# A nanobody against a Lactobacillus LysR family transcriptional regulator

Target: MDLKPKRMITMEINKLKTFVELASTLSFSETAANLFINQSSVSKQIKSLERELNCELFIRSNRQVRMTEYAKILFPAAQKIIKLNDQALSDLRNCIQDRYDKIIIGVLPIFWNYSFFDQISSFKR

Starting nanobody, numbered sequentially along the chain: QVQLQESGGGLVQAGGSLRLSCAASGGTDSLFAMGWFRQAPGKEREFVAASSWVTGPTYYADSVRGRFTISRDNAKNTVYLEMNSLKPEDTAVYYCAAIRNSGGGIYDPEKYDFWGQGTQVTVSS

A model of the two together, with the target as the first chain:
Amino acid sequence: MDLKPKRMITMEINKLKTFVELASTLSFSETAANLFINQSSVSKQIKSLERELNCELFIRSNRQVRMTEYAKILFPAAQKIIKLNDQALSDLRNCIQDRYDKIIIGVLPIFWNYSFFDQISSFKR
Amino acid sequence: QVQLQESGGGLVQAGGSLRLSCAASGGTDSLFAMGWFRQAPGKEREFVAASSWVTGPTYYADSVRGRFTISRDNAKNTVYLEMNSLKPEDTAVYYCAAIRNSGGGIYDPEKYDFWGQGTQVTVSS
């Protein structure tokens, strides 16, 4: 498969999570149950990811689901992407909470430029 | 290089409870999942429970669902198995195991990269 440079290939984080879960269980029904979505949604997300990547990630044969060699290549990278995404969100949340706590204390905003945090009240209250 | 150390096994009467612990060390930041397998004399090693570090779900063998609970402490890189309503057929050596980069089969012992030495659980009638 030859990916064109002008075509944006996006691996949406939710599709990667669905891919990793299906790779773990090798069961569309169990994956759907674990992610609290229906099987058709799992199938659509996997097909969408396969279309974006222009390769098959799973083969369904003899009532079995198997990973392709492409899926085996993607799996460790997908795992890292998900972990980094979750870590980044956690770091941002902690930073926002710390600044909110300082504003509530009341002393620190005198030493901080309030224009620096003109959006802080919209995040919490 | 990941090392797994189990603890908490022992002798308990039927209907009783035990808590197993598994502490992981050595390069644990890339672990995908950790879990428990068990092996009774003369039987093959069988899946008990696992927890994903990446996607969040917990996984249980049908024989233990509702009686066993897996949990984790990410700060200590430790997983726990709370075993309640124990039966004589739960008697086995319990092994902690972990997956780093292998995809395809949270339930398949051959996909687990690292193993502990095991802890004996004996349930008397």

Nothing here is measured: all structures and binding effects are computational predictions.

## CDR1 and the target helices

Does the binder need its aromatic ring in CDR1? The first change, p.Phe32Ser, removes a side chain resting against target Val20, Ser24, Phe75 and Gln79.

Result: The modelled interface is about as good as before, and the starting design remains the current lead. Ser32 only grazes target Phe75 and Gln79, but binder Val54 now reaches target Val20, perhaps compensating.

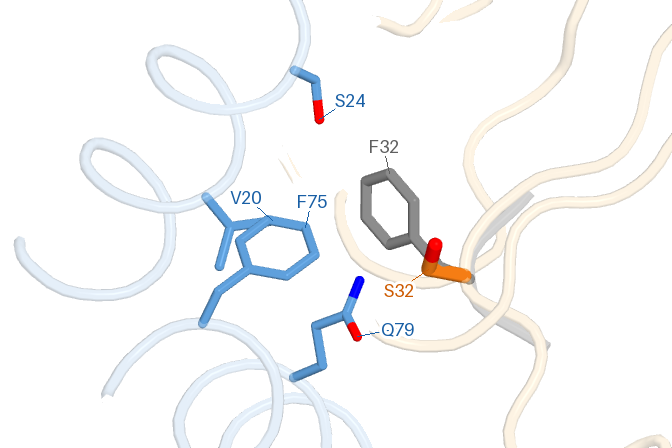
The p.Phe32Ser change with target Val20, Ser24, Phe75 and Gln79, showing the old side chain in gray, the new in orange and the target in blue. In every panel, a dashed line is a polar contact in that particular model; the text goes by what most predictions agree on, which may be fewer bonds.

What happens with p.Phe32Met + p.Pro57Tyr + p.Tyr59Gln + p.Gly104Leu? Besides Phe32, this replaces Pro57, touching target Glu21 and Asn34; Tyr59, hydrogen-bonded to target Glu21; and Gly104, bonded backbone to backbone with target Ala23.

Result: The variant is predicted to weaken binding. It has no reliable placement, so contacts cannot identify the cause.

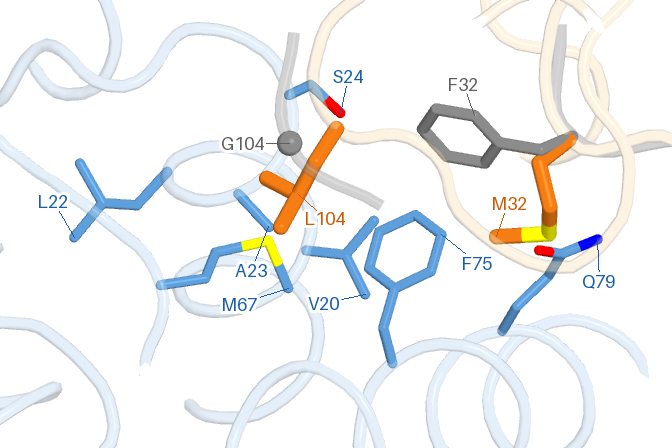
The p.Phe32Met and p.Gly104Leu changes, overlaid on the earlier pose near target Ala23, Ser24 and Phe75.

## CDR3 and its neighbouring loops

Can p.Ser102Lys make use of a CDR3 position that has no steady target contact?

Result: Predicted binding is essentially unchanged, and the change is not kept. The longer lysine merely brushes target Phe75.

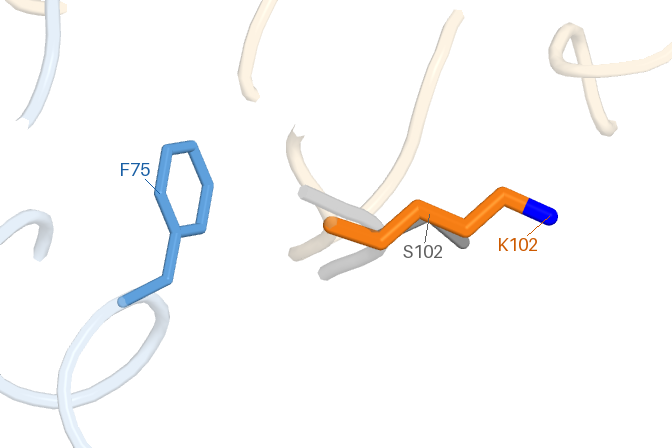
The p.Ser102Lys change beside target Phe75.

How does p.Asp29Glu + p.Val54Leu + p.Gly104Ser + p.Tyr107Asp fare? Alongside Gly104, it alters Asp29, whose backbone bonds to target Lys83; Val54, against target Gln79, Ile82 and Lys83; and Tyr107, hydrogen-bonded to target Glu30.

Result: The modelled interface deteriorates sharply, leaving the pose uncertain. Asp107 might repel target Glu30, though its effect is not isolated.

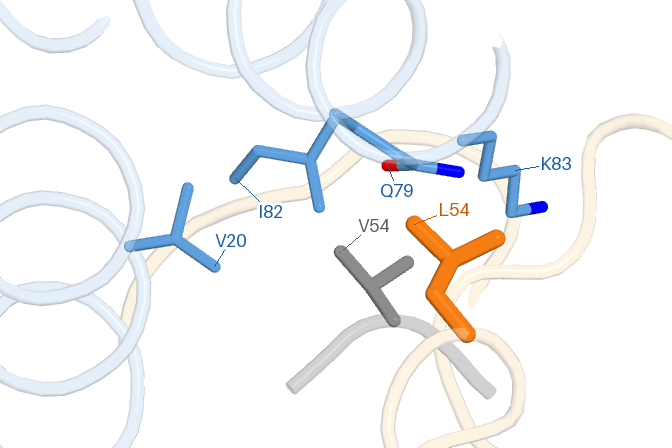
The p.Val54Leu change, overlaid on the earlier pose near target Gln79, Ile82 and Lys83.

What about p.Thr55Tyr + p.Ser102Ala + p.Gly104Tyr + p.Ile106Leu? Binder Thr55 touches target Val20 and bonds to Glu21, while binder Ile106 and Gly104 pair with the target backbone at Ser24 and Ala23, respectively.

Result: This combination is predicted to weaken binding greatly. No dependable pose emerges; tyrosines replacing small residues may crowd the interface.

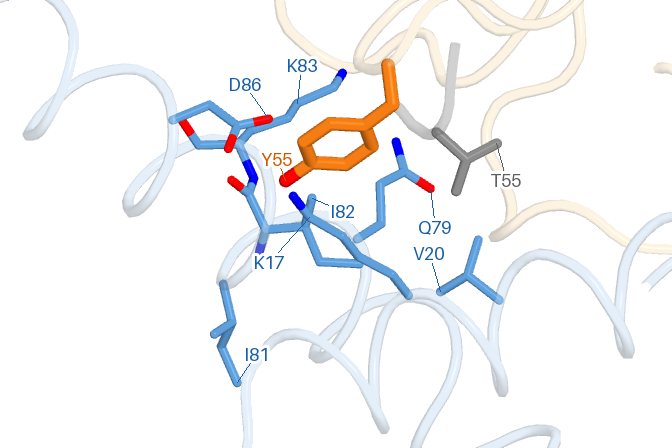
The p.Thr55Tyr change, overlaid on the earlier pose near target Lys17, Val20 and Ile82.

Will the interface accept p.Phe32Val + p.Asn101Gly + p.Gly104Tyr + p.Tyr107Phe? Binder Asn101 lies against target Pro76, and Tyr107 offers its hydroxyl to target Glu30.

Result: Again the modelled interface deteriorates severely, with no trustworthy placement. Phenylalanine cannot make that hydrogen bond, but any of the changes could contribute.

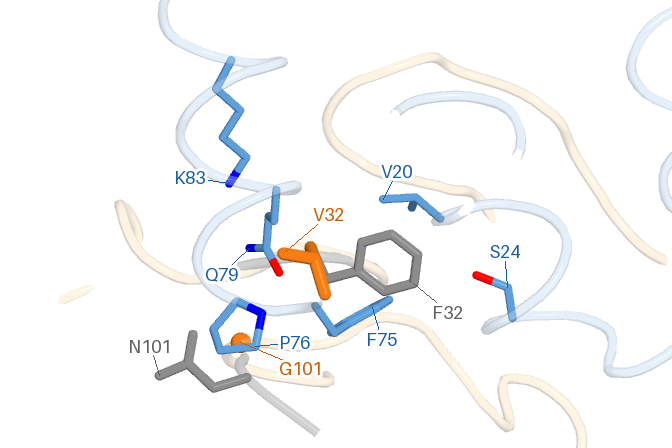
The p.Phe32Val and p.Asn101Gly changes, overlaid on the earlier pose near target Phe75, Pro76 and Gln79.

And p.Val54Leu + p.Asn101Met + p.Gly103Asn + p.Gly104Arg? This revisits binder contacts with target Ile82, Pro76 and Ala23, and replaces Gly103, which skims target Ala23, Met67 and Phe75.

Result: The variant is predicted to weaken binding substantially, and its position is unresolved. Glycine permits backbone angles that other residues resist, so these replacements may strain CDR3.

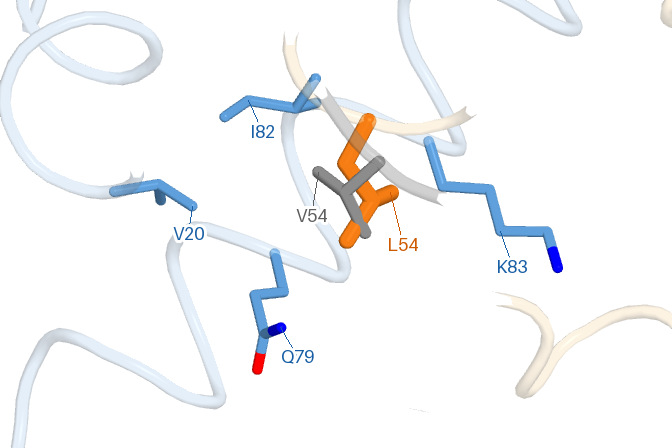
The p.Val54Leu change among target Val20, Gln79, Ile82 and Lys83.

## The target stretch from Glu21 to Glu30

What follows from p.Ser52Asn + p.Pro57Ser + p.Gly105Lys + p.Tyr107Arg? Binder Ser52 has no steady partner, Pro57 touches target Glu21 and Asn34, Gly105 bonds to the target backbone at Ala23 and Ser24, and Tyr107 engages target Glu30.

Result: The modelled interface improves, and this variant becomes the current lead. Asn52 hydrogen-bonds to target Ser24, and Ser57 to target Glu21. Lys105 exchanges the backbone bonds for contact with target Leu26, while Arg107 forms a salt bridge with target Glu30. Donors and positive charge plausibly suit this acidic stretch, although no single change can take the credit.

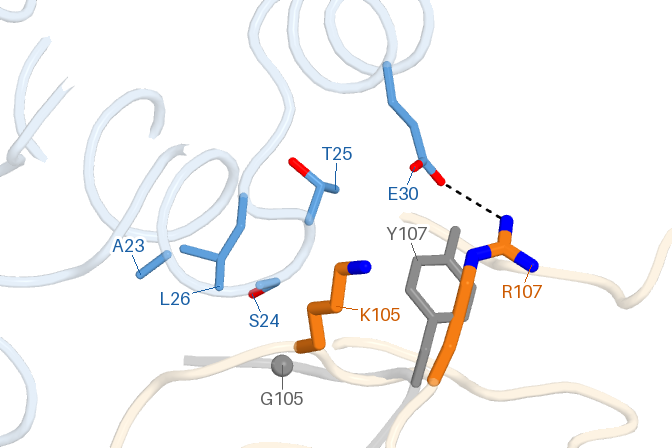
The p.Gly105Lys and p.Tyr107Arg changes with target Ser24, Leu26 and Glu30.

How does this lead respond to p.Tyr59Gln + p.Asn101Val + p.Gly104Tyr + p.Lys105Gln? Binder Tyr59 bonds to target Glu21 and Lys105 meets target Leu26; Asn101 and Gly104 make only glancing contacts.

Result: The modelled interface deteriorates markedly. Without a credible pose, the cause remains open.

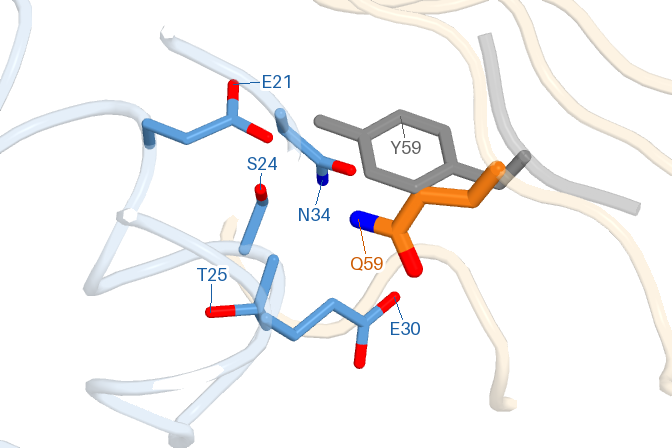
The p.Tyr59Gln change near target Glu21, Thr25 and Glu30.

Does side-chain shape matter where the binder's backbone bonds to target Ser24? The p.Ile106Phe change stands alone here.

Result: It is predicted to weaken binding drastically, and the binder loses its defined placement. A rigid ring may fit poorly where the backbones approach so closely.

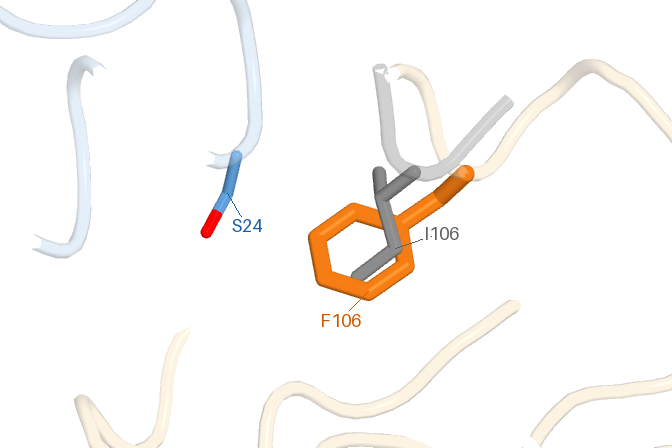
The p.Ile106Phe change beside target Ser24.

What does p.Tyr59Ser + p.Gly103Asp + p.Gly104Phe + p.Ile106Val do? Binder Tyr59 and Ile106 bond to target Glu21 and Ser24, respectively, while both glycines lightly touch target Met67.

Result: The modelled interface deteriorates heavily. The pose is too uncertain to assign blame to any one change.

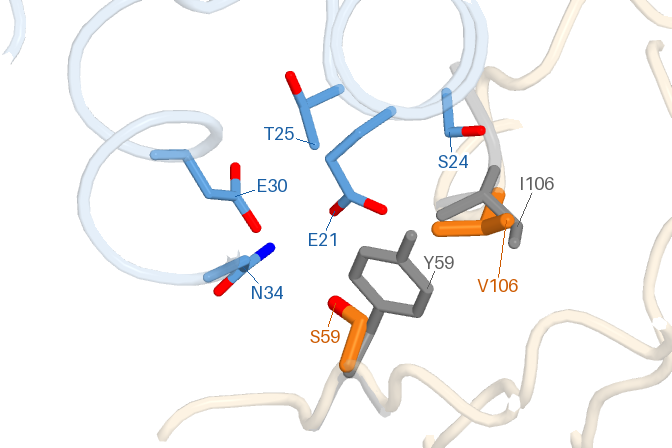
The p.Tyr59Ser and p.Ile106Val changes, overlaid on the earlier pose near target Glu21, Ser24 and Thr25.

Are the conservative changes p.Tyr59Phe + p.Arg100Lys tolerated? Binder Tyr59 bonds to target Glu21 and leans on Thr25; binder Arg100 just reaches target Gln79.

Result: The pair is predicted to weaken binding. Phe59 touches target Thr25 and Glu30 without bonding to Glu21, Lys100 has no steady partner, and binder Lys105 leaves target Leu26. The missing hydroxyl is a likely, though unisolated, cause.

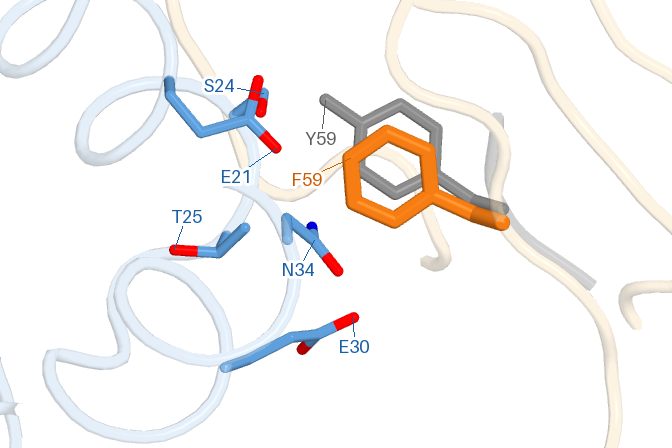
The p.Tyr59Phe change with target Glu21, Thr25 and Glu30.

What if a polar ring, through p.Ile106His, occupies the position bonded to target Ser24?

Result: The modelled interface deteriorates greatly. Yet His106 keeps the backbone pairing, adds a hydrogen bond to the backbone of target Ser24 and touches Thr25. These contacts do not explain the loss.

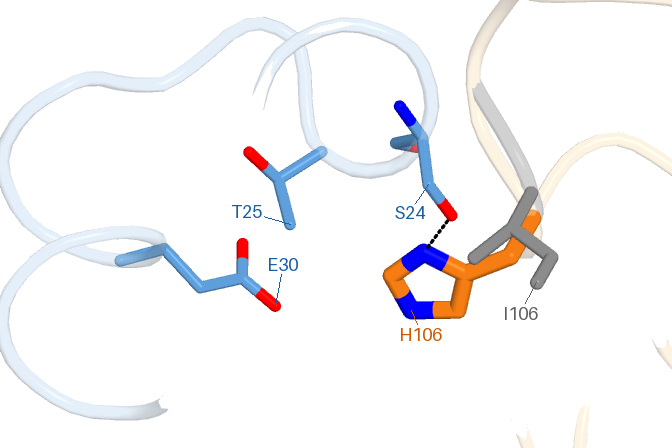
The p.Ile106His change near target Ser24, Thr25 and Glu30.

## Around target Phe75, Gln79 and Ser24

Does p.Ser102Lys behave differently in the current lead, where Ser102 faintly contacts target Phe75?

Result: This time it is predicted to strengthen binding, and it is carried forward. Lys102 only skims target Phe75 and Gln79, while binder Phe32 shifts from target Val20 to Ser24. The contacts offer little explanation, but the effect appears to depend on the surrounding sequence.

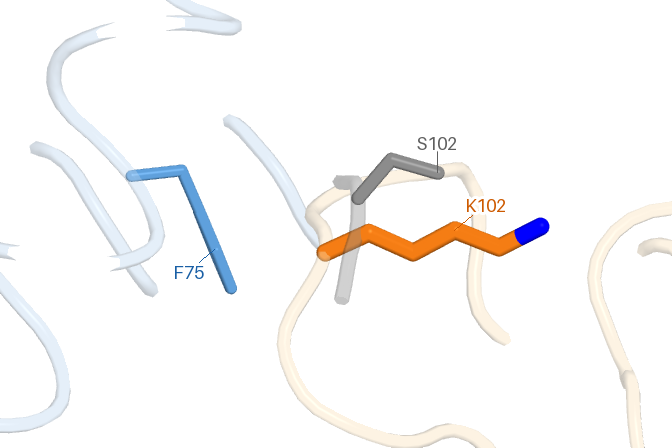
The p.Ser102Lys change next to target Phe75.

Is there room for p.Ser30Asn + p.Val54His + p.Tyr59Trp + p.Ile106Phe? Binder Ser30 bonds through its backbone to target Gln79, and Val54 contacts target Val20, Gln79 and Ile82. Tyr59 and Ile106 hold target Glu21 and Ser24, respectively.

Result: The modelled interface deteriorates sharply. Trp59 and Phe106 retain those hydrogen bonds, but the pose shifts, His54 keeps only target Gln79, and CDR1 loses its backbone bonds to target Gln79 and Lys83. The added bulk may displace the binder.

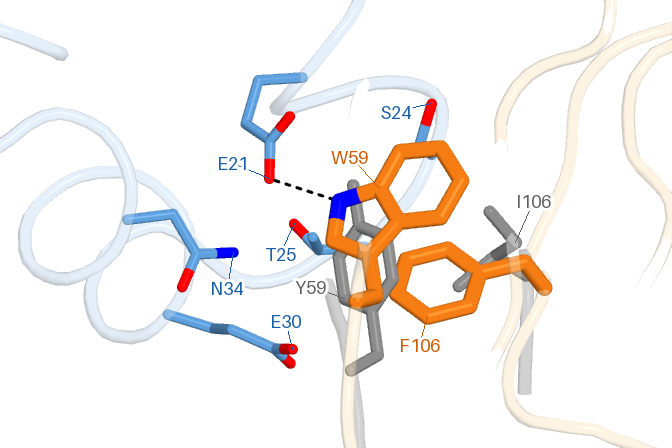
The p.Tyr59Trp and p.Ile106Phe changes with target Glu21, Ser24 and Thr25.

What does p.Gly104Phe do by itself, at a position whose backbone pairs with target Ala23?

Result: It is predicted to weaken binding. The ring reaches target Met67, Lys72 and Phe75, but the Ala23 bond disappears, as do the bonds from binder Ser30 and Leu31 to target Gln79. The new packing apparently cannot repay these losses.

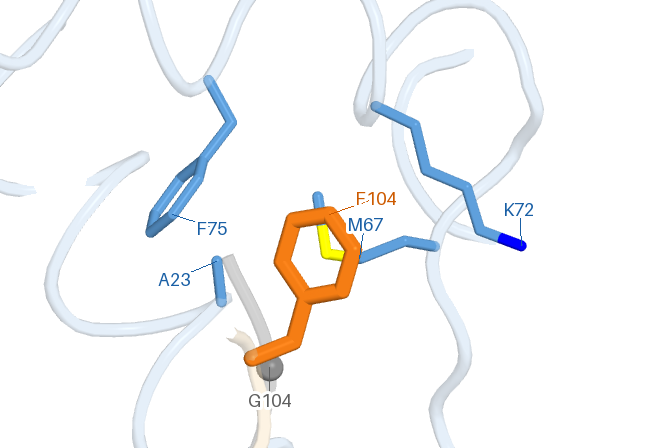
The p.Gly104Phe change among target Ala23, Met67, Lys72 and Phe75.

How do p.Ser30Thr + p.Asn52Asp affect residues that hydrogen-bond to target Gln79 and Ser24, respectively?

Result: The modelled interface deteriorates severely, and no pose is convincing. Asp52 would replace a hydrogen-bond donor with negative charge near target Glu21, although Thr30 may also contribute.

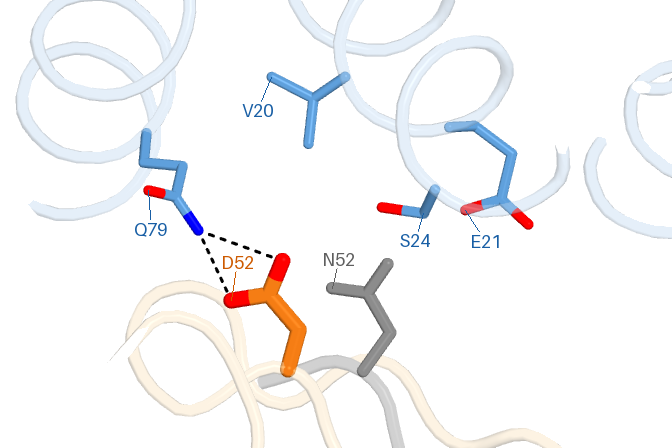
The p.Asn52Asp change near target Glu21, Ser24 and Gln79.

What comes of shrinking side chains with p.Phe32Ser + p.Ile106Val? Binder Phe32 now touches target Ser24 and Phe75, and Ile106 both contacts and bonds to target Ser24.

Result: The pair is predicted to strengthen binding and becomes the current lead. Ser32 contacts target Phe75 and hydrogen-bonds to Gln79, while Val106 preserves the isoleucine's interactions. Less crowding around target Ser24 may help, but neither change is tested alone in this lead.

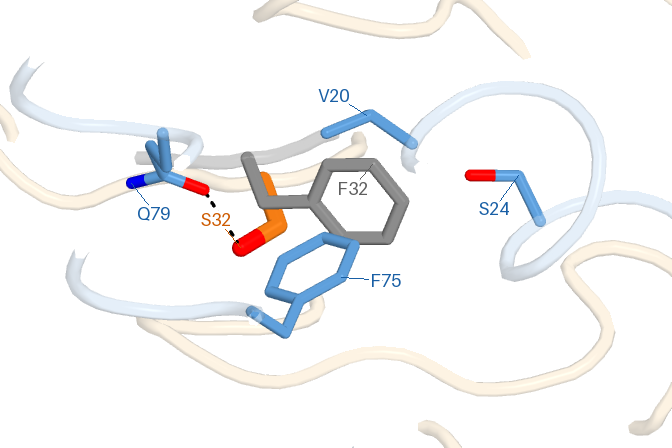
The p.Phe32Ser change with target Val20, Ser24, Phe75 and Gln79.

## The whole interface

The best design carries p.Phe32Ser + p.Ser52Asn + p.Pro57Ser + p.Ser102Lys + p.Gly105Lys + p.Ile106Val + p.Tyr107Arg. Its modelled interface improves greatly over the start and is predicted with confidence.

Final nanobody: QVQLQESGGGLVQAGGSLRLSCAASGGTDSLSAMGWFRQAPGKEREFVAASNWVTGSTYYADSVRGRFTISRDNAKNTVYLEMNSLKPEDTAVYYCAAIRNKGGKVRDPEKYDFWGQGTQVTVSS

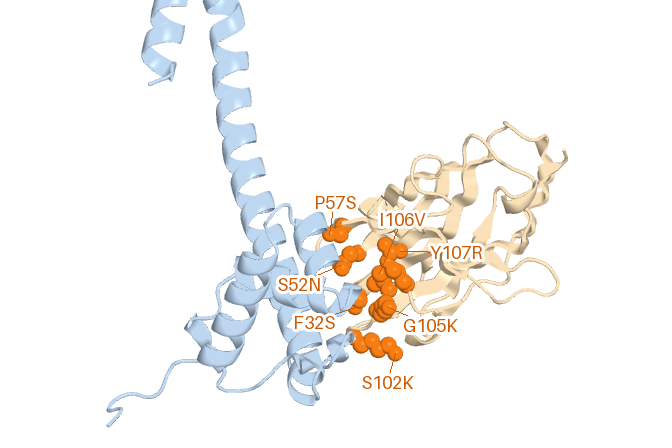
The final complex, with the target pale blue, the binder pale orange and side chains that differ from the start as orange spheres.

What does this target want? The predictions favor hydrogen-bond donors at binder Thr55, Ser57 and Tyr59 around target Glu21, Asn52 facing target Ser24, and positive Arg107 opposite target Glu30. Compact, nonpolar Val54 covers target Val20 and Ile82, while Lys105 lies against target Leu26. Lys102 helps in context, for unclear reasons.

They also favor preserving backbone bonds: binder Ser30 and Leu31 to target Gln79, Leu31 to target Lys83, Gly104 to target Ala23, and Val106 to target Ser24. Small, polar Ser32 suffices beside target Phe75 and Gln79.

The predictions argue against rings at binder position 106 and against replacing Gly104, since every variant doing either fares worse. More tentatively, they discourage losing the Tyr59 hydroxyl or placing acidic side chains at binder positions 52 and 107, near the target's glutamates.